A leucine on a helix of methionine--tRNA ligase, the enzyme that loads methionine onto its tRNA, anchors the site where a 122-residue nanobody is modelled to bind.

Target: MEFKPEITLKDFEKLDIRVATVLEASVVEGSDKLIRLVFDLGNGVKRQILTGMAKWYSPLDCIGKQTLILANLAPRKMMGLFSEGMLLSVGSDNNSKPILILLEDKVENGEEVH

Starting nanobody: QVQLQESGGGLVQAGGSLRLSCAASGNFDKIYEMGWYRQAPGKERELVAGITDDGKTNYADSVKGRFTISRDNAKNTVYLQMNSLKPEDTAVYYCAVVPKGYGGPRYYSTYWGQGTQVTVSS

This is the structural model for those sequences.
Amino acid sequence: MEFKPEITLKDFEKLDIRVATVLEASVVEGSDKLIRLVFDLGNGVKRQILTGMAKWYSPLDCIGKQTLILANLAPRKMMGLFSEGMLLSVGSDNNSKPILILLEDKVENGEEVH
Amino acid sequence: QVQLQESGGGLVQAGGSLRLSCAASGNFDKIYEMGWYRQAPGKERELVAGITDDGKTNYADSVKGRFTISRDNAKNTVYLQMNSLKPEDTAVYYCAVVPKGYGGPRYYSTYWGQGTQVTVSS
Repeated sequence: MEFKPEITLKDFEKLDIRVATVLEASVVEGSDKLIRLVFDLGNGVKRQILTGMAKWYSPLDCIGKQTLILANLAPRKMMGLFSEGMLLSVGSDNNSKPILILLEDKVENGEEVH
Repeated sequence: QVQLQESGGGLVQAGGSLRLSCAASGNFDKIYEMGWYRQAPGKERELVAGITDDGKTNYADSVKGRFTISRDNAKNTVYLQMNSLKPEDTAVYYCAVVPKGYGGPRYYSTYWGQGTQVTVSS
């Protein structure tokens, strides 16, 4: 096992990782790999995120789940839609099911991860 | 764009059965996934069961073995057979559908029914 290069606490503090709940989920036209998710971060704040999980997860599997997103990733255009963050998951490659990171208990959306 | 007609709710004694139906109509190529959520008073809406167009199913742990989801693709209708009902199953049940368009919008939103009341008495 080879770890990534060391970072400082100041580097970690640049990451805006938030608790969010899936409000909406859709299939993406023209893609058999992407699911479109809309996350609720609380206080009317929402983020659309595209994630490559369609092989293993359906839209209804996702709605209502509370998980972790990286909220300050620069937007990416994918299949004509913008992805406004990144869903955090555990997975090794395209052939393995990505495992969602779910919270032990429900917390307020928008809570920051330290 | 997509309209949902729910039916089959009502009052039933514990141990009884009900069958919910939800028919989807409107402007779409097909329905990718159909399912049921429920919301009891004072609780958050939760997934009960879902079924994809190729027949893959997902159930909440609390209903496994008692509820069966099925669909008729020709009629764009989803069914929830609810057996061995308990008072804890009392809730408003909402149909949810995820359509797929004719190459128009990049995605369609999930559509929700108006809900049907299921009440299980002891």

Numbering runs sequentially along each chain, without an antibody scheme. All structures and changes in binding here are computed, and none is confirmed by experiment.

The leucine is target L60, flanked by P59, D61 and I63 and surrounded by binder E33, Y37, A96 and V98. Nearby, the binder's CDR3 runs along target A25 to E29 and reaches R36 and L81. Every swap is in the binder and is made on the current lead, initially the starting sequence.

After T110F in CDR3, the predicted affinity is far lower. The threonine hydrogen-bonds to the backbone of target A25 and rests against I63, whereas the phenylalanine design has no reliable pose. A rigid aromatic ring is probably too large for this space.

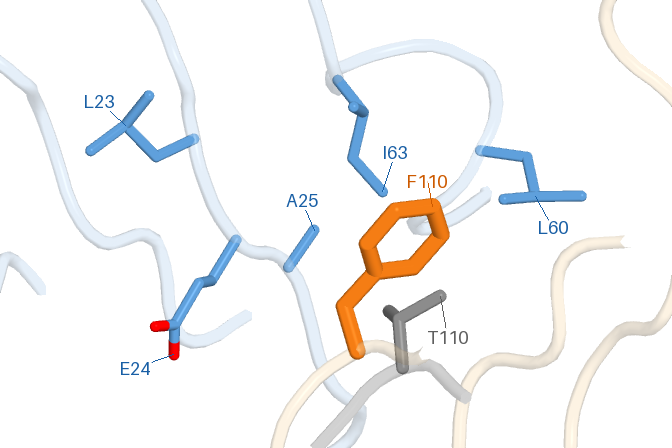
T110F beside target A25, L60 and I63, with the old side chain gray, the new one orange and target residues blue. These views use one predicted model apiece and draw its polar contacts as dashes; the text goes by what most predictions agree on, which may be fewer bonds.

Given S109Y, also in CDR3, the model expects diminished binding. The serine only grazes target E24 and S26, and with tyrosine the complex cannot be placed with confidence. Even a lightly engaged position may lack room for a ring.

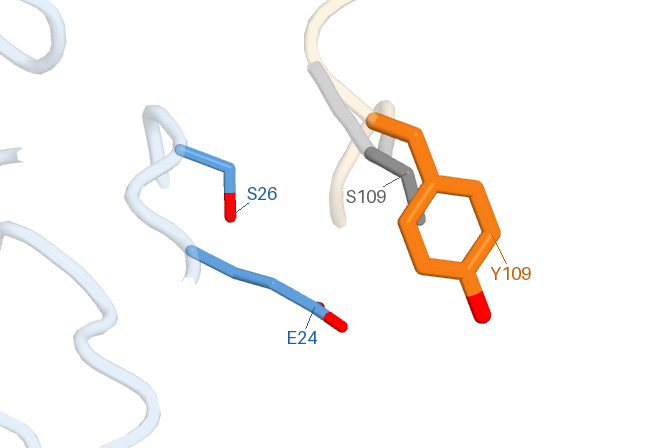
S109Y beside target E24 and S26.

The binder with G101D in CDR3 roughly matches the current lead in predicted binding. Glycine and aspartate both merely brush target E29, so the added charge seems to matter little. Binder N58 gains a contact with target D61, but the swap is not kept.

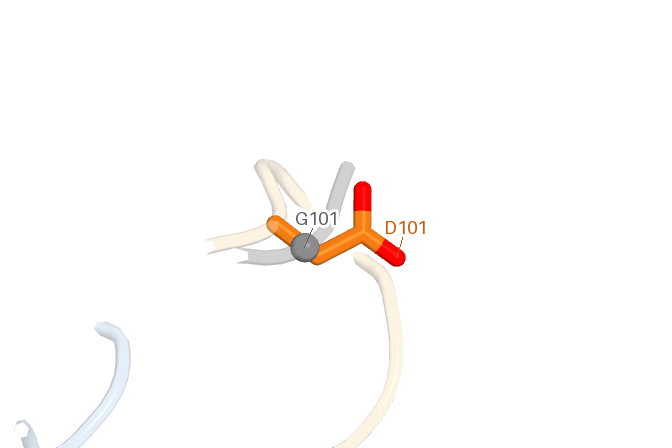
G101D, with no target residue close enough to draw.

For E33D in CDR1, the computed result is a large loss in binding. The glutamate hydrogen-bonds to target S58 and the L60 backbone and lies against L60, despite the like charge of D61 nearby. Aspartate leaves the pose uncertain. One carbon shorter, it probably keeps the repulsion while falling short of the hydrogen bonds.

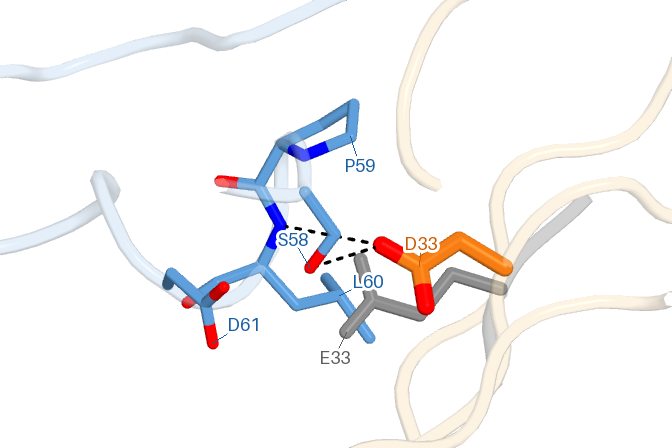
E33D beside target S58, P59, L60 and D61.

T110V moves predicted binding essentially nowhere. Valine gives up the hydrogen bond to target A25 but touches L60 as well as I63. Elsewhere, binder Y108 and S109 gain hydrogen bonds to the target strand, while R106 lets go of target M79. The changes appear to cancel, and threonine stays.

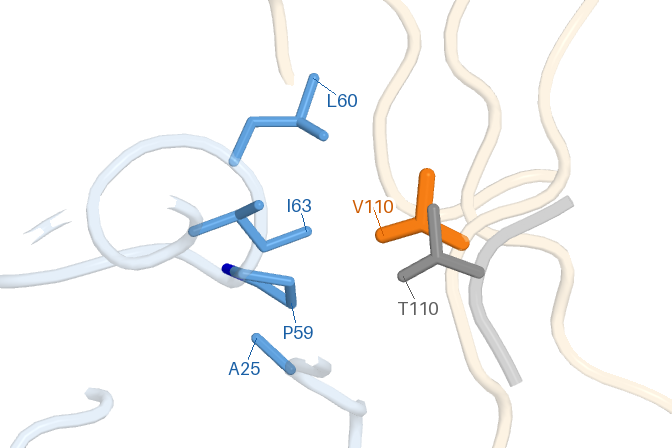
T110V beside target A25, P59, L60 and I63.

Versus the current lead, the design with G35S in CDR1 and Y107F in CDR3 is predicted to be a much weaker binder. G35 sits at the edge of target L60, while Y107 lies against target S26, R36 and L81 and hydrogen-bonds to R36. No dependable pose emerges. Crowding near L60 or loss of the hydroxyl could be responsible, but the two cannot be separated.

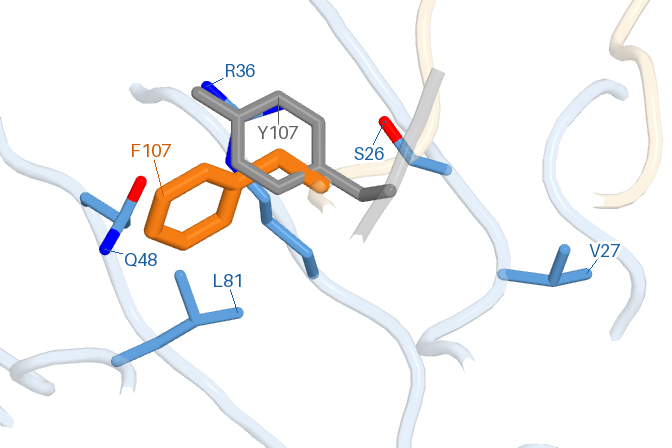
Y107F laid onto the earlier design's pose, beside target S26, R36 and L81.

After T52Y in CDR2, the modelled affinity is much lower. The threonine makes only glancing contact with target S58, and the tyrosine design finds no convincing placement. Its bulk may disturb the neighboring hydrogen bonds made by binder E33.

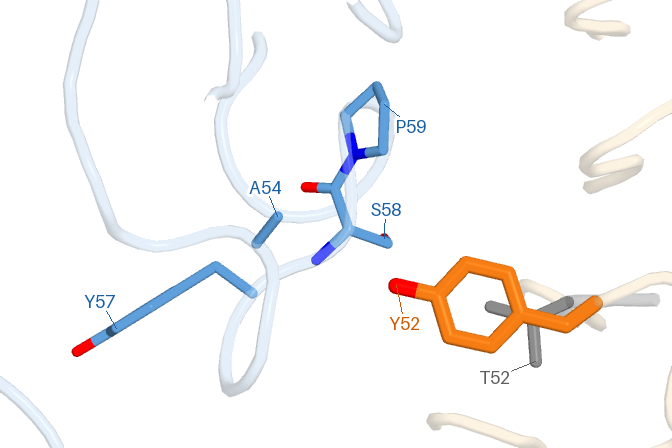
T52Y beside target A54, Y57, S58 and P59.

Given R106W in CDR3, binding is expected to fall sharply. The arginine pairs backbone to backbone with target E29, hydrogen-bonds to the M79 backbone and leans on M79 and L81. With tryptophan the pose is unresolved, suggesting that a broad, stiff ring cannot replace a flexible, positively charged chain here.

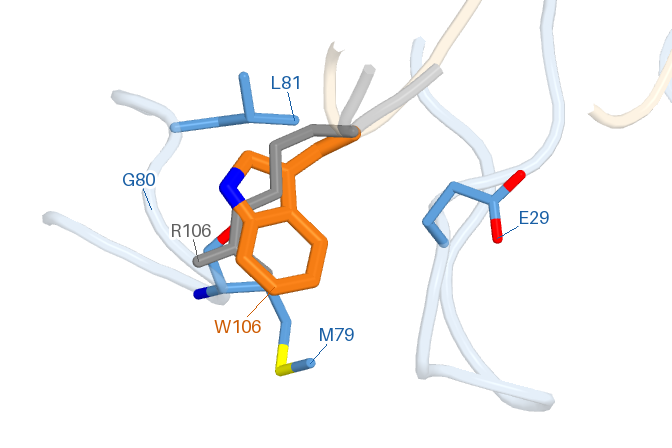
R106W beside target E29, M79, G80 and L81.

The binder with K56R in CDR2 is predicted to outbind the current lead. The lysine hardly reaches target K55, whereas arginine hydrogen-bonds to target S58 and forms a salt bridge with D61. Its longer reach and multiple hydrogen-bond donors plausibly suit this polar patch. The swap is carried forward.

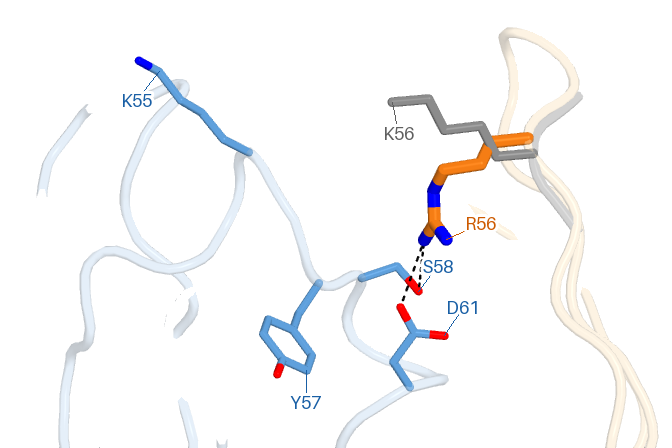
K56R beside target K55, S58 and D61.

For T110I, the computed result is a gain over the current lead. Isoleucine trades the hydrogen bond to target A25 for nonpolar contact with A25, L60 and I63. Branched like threonine and valine, it probably fills the space better than either without the bulk of phenylalanine. Binder R56 loses its salt bridge and gains a hydrogen bond to the target K55 backbone, so that bridge looks dispensable. I110 joins the lead.

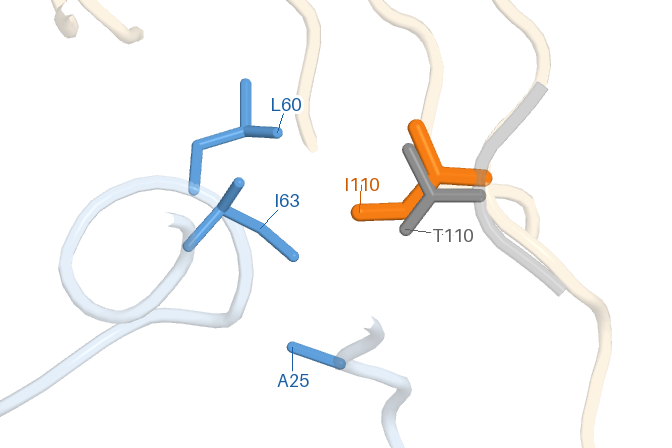
T110I beside target A25, L60 and I63.

Y107G pushes predicted binding downward. The ring's contacts with target S26, R36 and L81 vanish, and glycine just skims E24. The pose shifts: binder Y102 takes over against R36 and L81, but binder R106 loses its hydrogen bonds to target E29. The ring at 107 seems to hold the loop in register, and it stays.

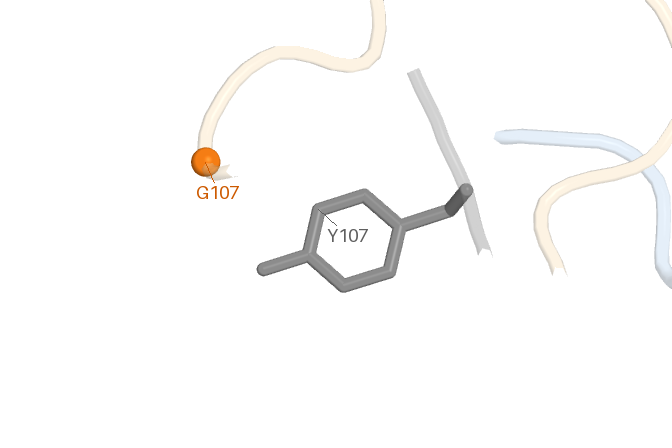
Y107G, with the old binder laid onto the new pose and no target residue close enough to draw.

Versus the current lead, the design with P105N and R106K in CDR3 is predicted to be the stronger binder. Position 105 only grazes target E29 before and after. The lysine keeps the backbone pairing with E29 and the contact with L81, and hydrogen-bonds to the backbone of G80 in place of M79. Binder Y108 gains a backbone pairing with target V27, while Y107 loses its hydrogen bond to R36. The loop may settle better along the strand, though neither swap can be credited alone. Both are kept.

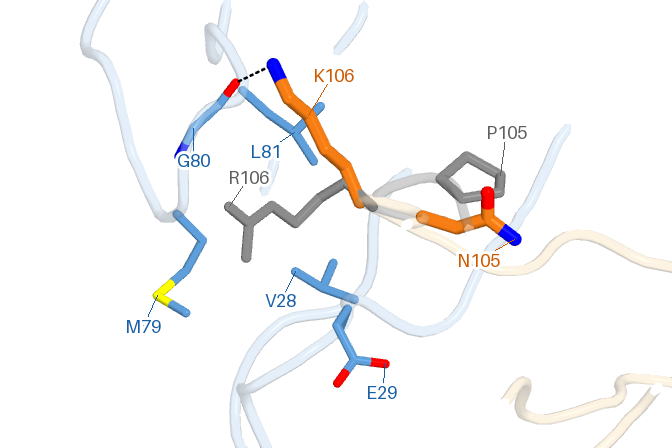
P105N and R106K beside target V28, E29, M79, G80 and L81.

After D29S in CDR1, the predicted affinity is higher. Neither side chain touches the target consistently, and binder Y108 loses some contact with target V27, so the contacts do not explain the gain. S29 is carried forward.

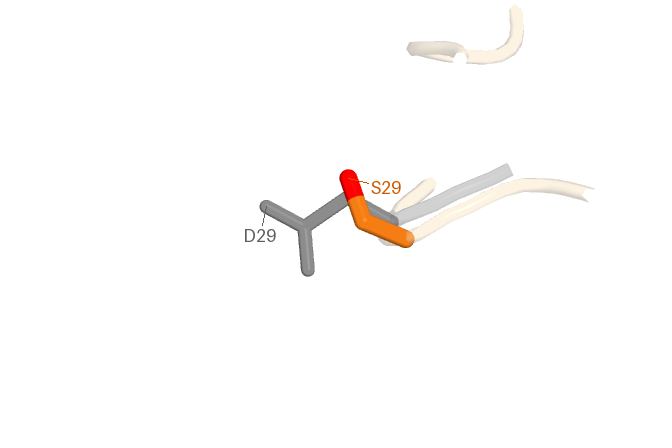
D29S, with no target residue close enough to draw.

Given G101L, the model expects improved binding. Neither glycine nor leucine holds a lasting target contact, and binder K106 loses a contact with target G80. An effect on the shape of CDR3 is possible, but the interface offers no explanation. L101 enters the lead.

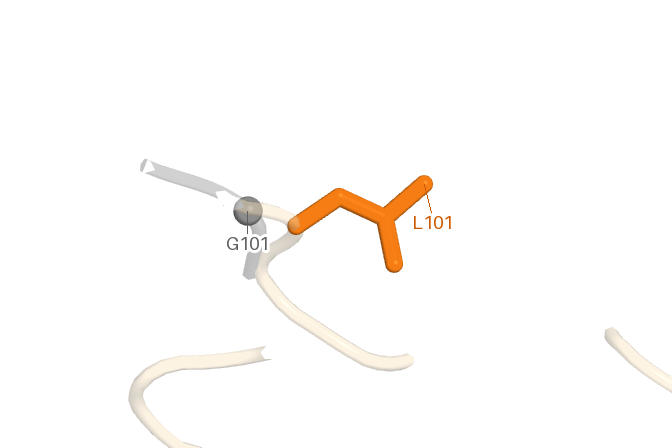
G101L, with no target residue close enough to draw.

The binder with Y108R in CDR3 is predicted to fall far behind the current lead. Here the tyrosine pairs with the backbone of target V27, lies against V27 and E29, and hydrogen-bonds to E29. Arginine only brushes S26, although its charge might seem to suit E29. Binder S109 also loses its hydrogen bond to target S26, and I110 its contact with P59. The swap is dropped.

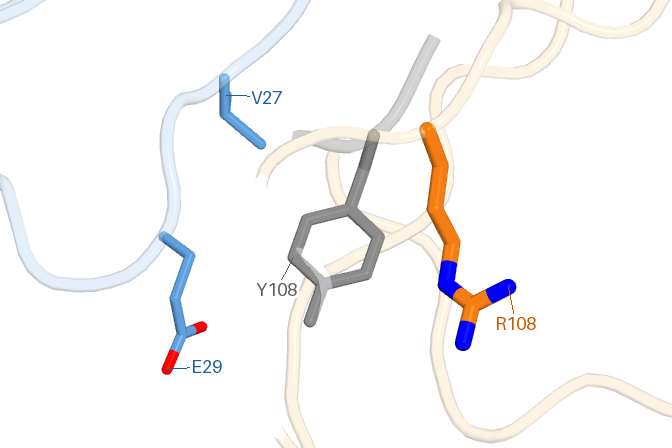
Y108R beside target V27 and E29.

For Y108Q, the modelled result is a large loss relative to the current lead. Glutamine can form hydrogen bonds, yet it keeps none of the tyrosine's contacts with target V27 and E29 and scarcely meets S26. Binder S109 and I110 suffer the same losses, so polarity alone seems insufficient.

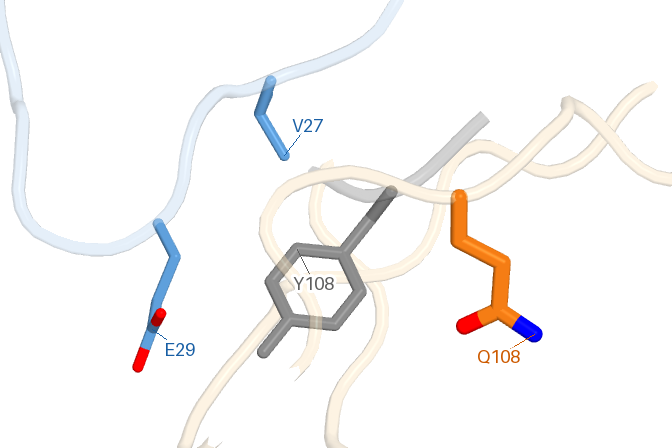
Y108Q beside target V27 and E29.

Y108L pushes predicted binding steeply downward. Leucine also ends up just grazing target S26, with the same losses at binder S109 and I110. Since charged, polar and aliphatic replacements all fare alike, the tyrosine's flat ring, perhaps with its hydroxyl, probably holds this stretch against the target strand.

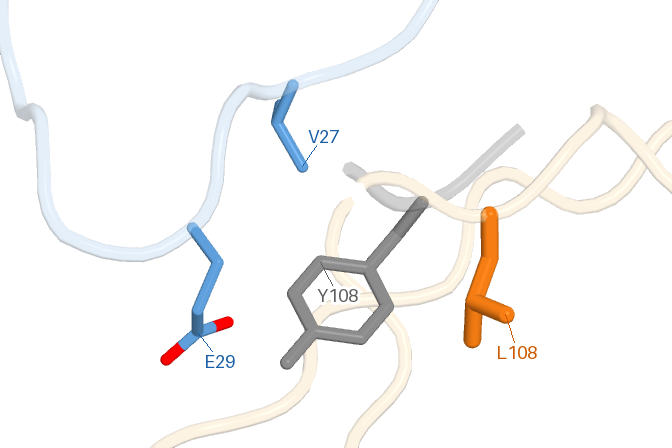
Y108L beside target V27 and E29.

The best design overall carries D29S, K56R, G101L, P105N, R106K and T110I. It has a confidently modelled interface and is predicted to bind far better than the start.

Final nanobody: QVQLQESGGGLVQAGGSLRLSCAASGNFSKIYEMGWYRQAPGKERELVAGITDDGRTNYADSVKGRFTISRDNAKNTVYLQMNSLKPEDTAVYYCAVVPKLYGGNKYYSIYWGQGTQVTVSS

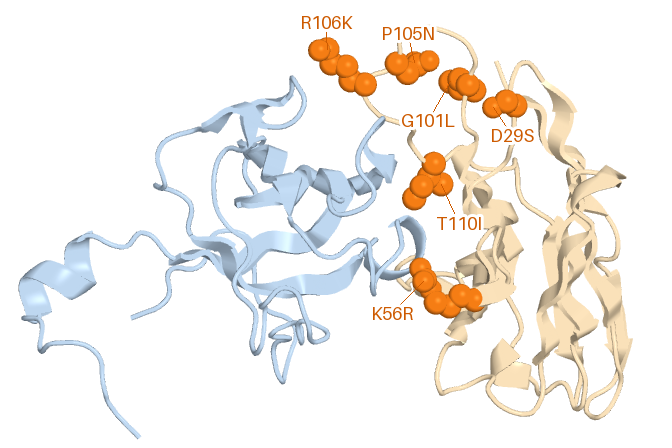
The final complex, with the target pale blue, the binder pale orange and the side chains that differ from the start as orange spheres.

For this target, the predictions favor a close nonpolar fit around P59, L60 and I63, supplied by binder Y37, L47, A96, V98 and a branched isoleucine at 110. At the polar rim they favor a full-length glutamate at binder 33, reaching target S58 and the L60 backbone. Binder N58 hydrogen-bonds to target D61, and binder E44 forms a salt bridge with target K106, though neither is tested by a swap.

Along the target strand, the predictions favor tyrosine at binder 108 against V27 and E29, tyrosine at 107 against R36 and L81, and a small serine at 109 bonding to S26. Binder 106 suits a flexible basic residue whose backbone pairs with target E29. R56, S29, L101 and N105 accompany predicted gains but are not among the final design's main contacts, so they offer weaker guidance.

The predictions disfavor shortening binder E33, stripping the ring from 107 or 108, and introducing bulky aromatics at 52, 106, 109 or 110.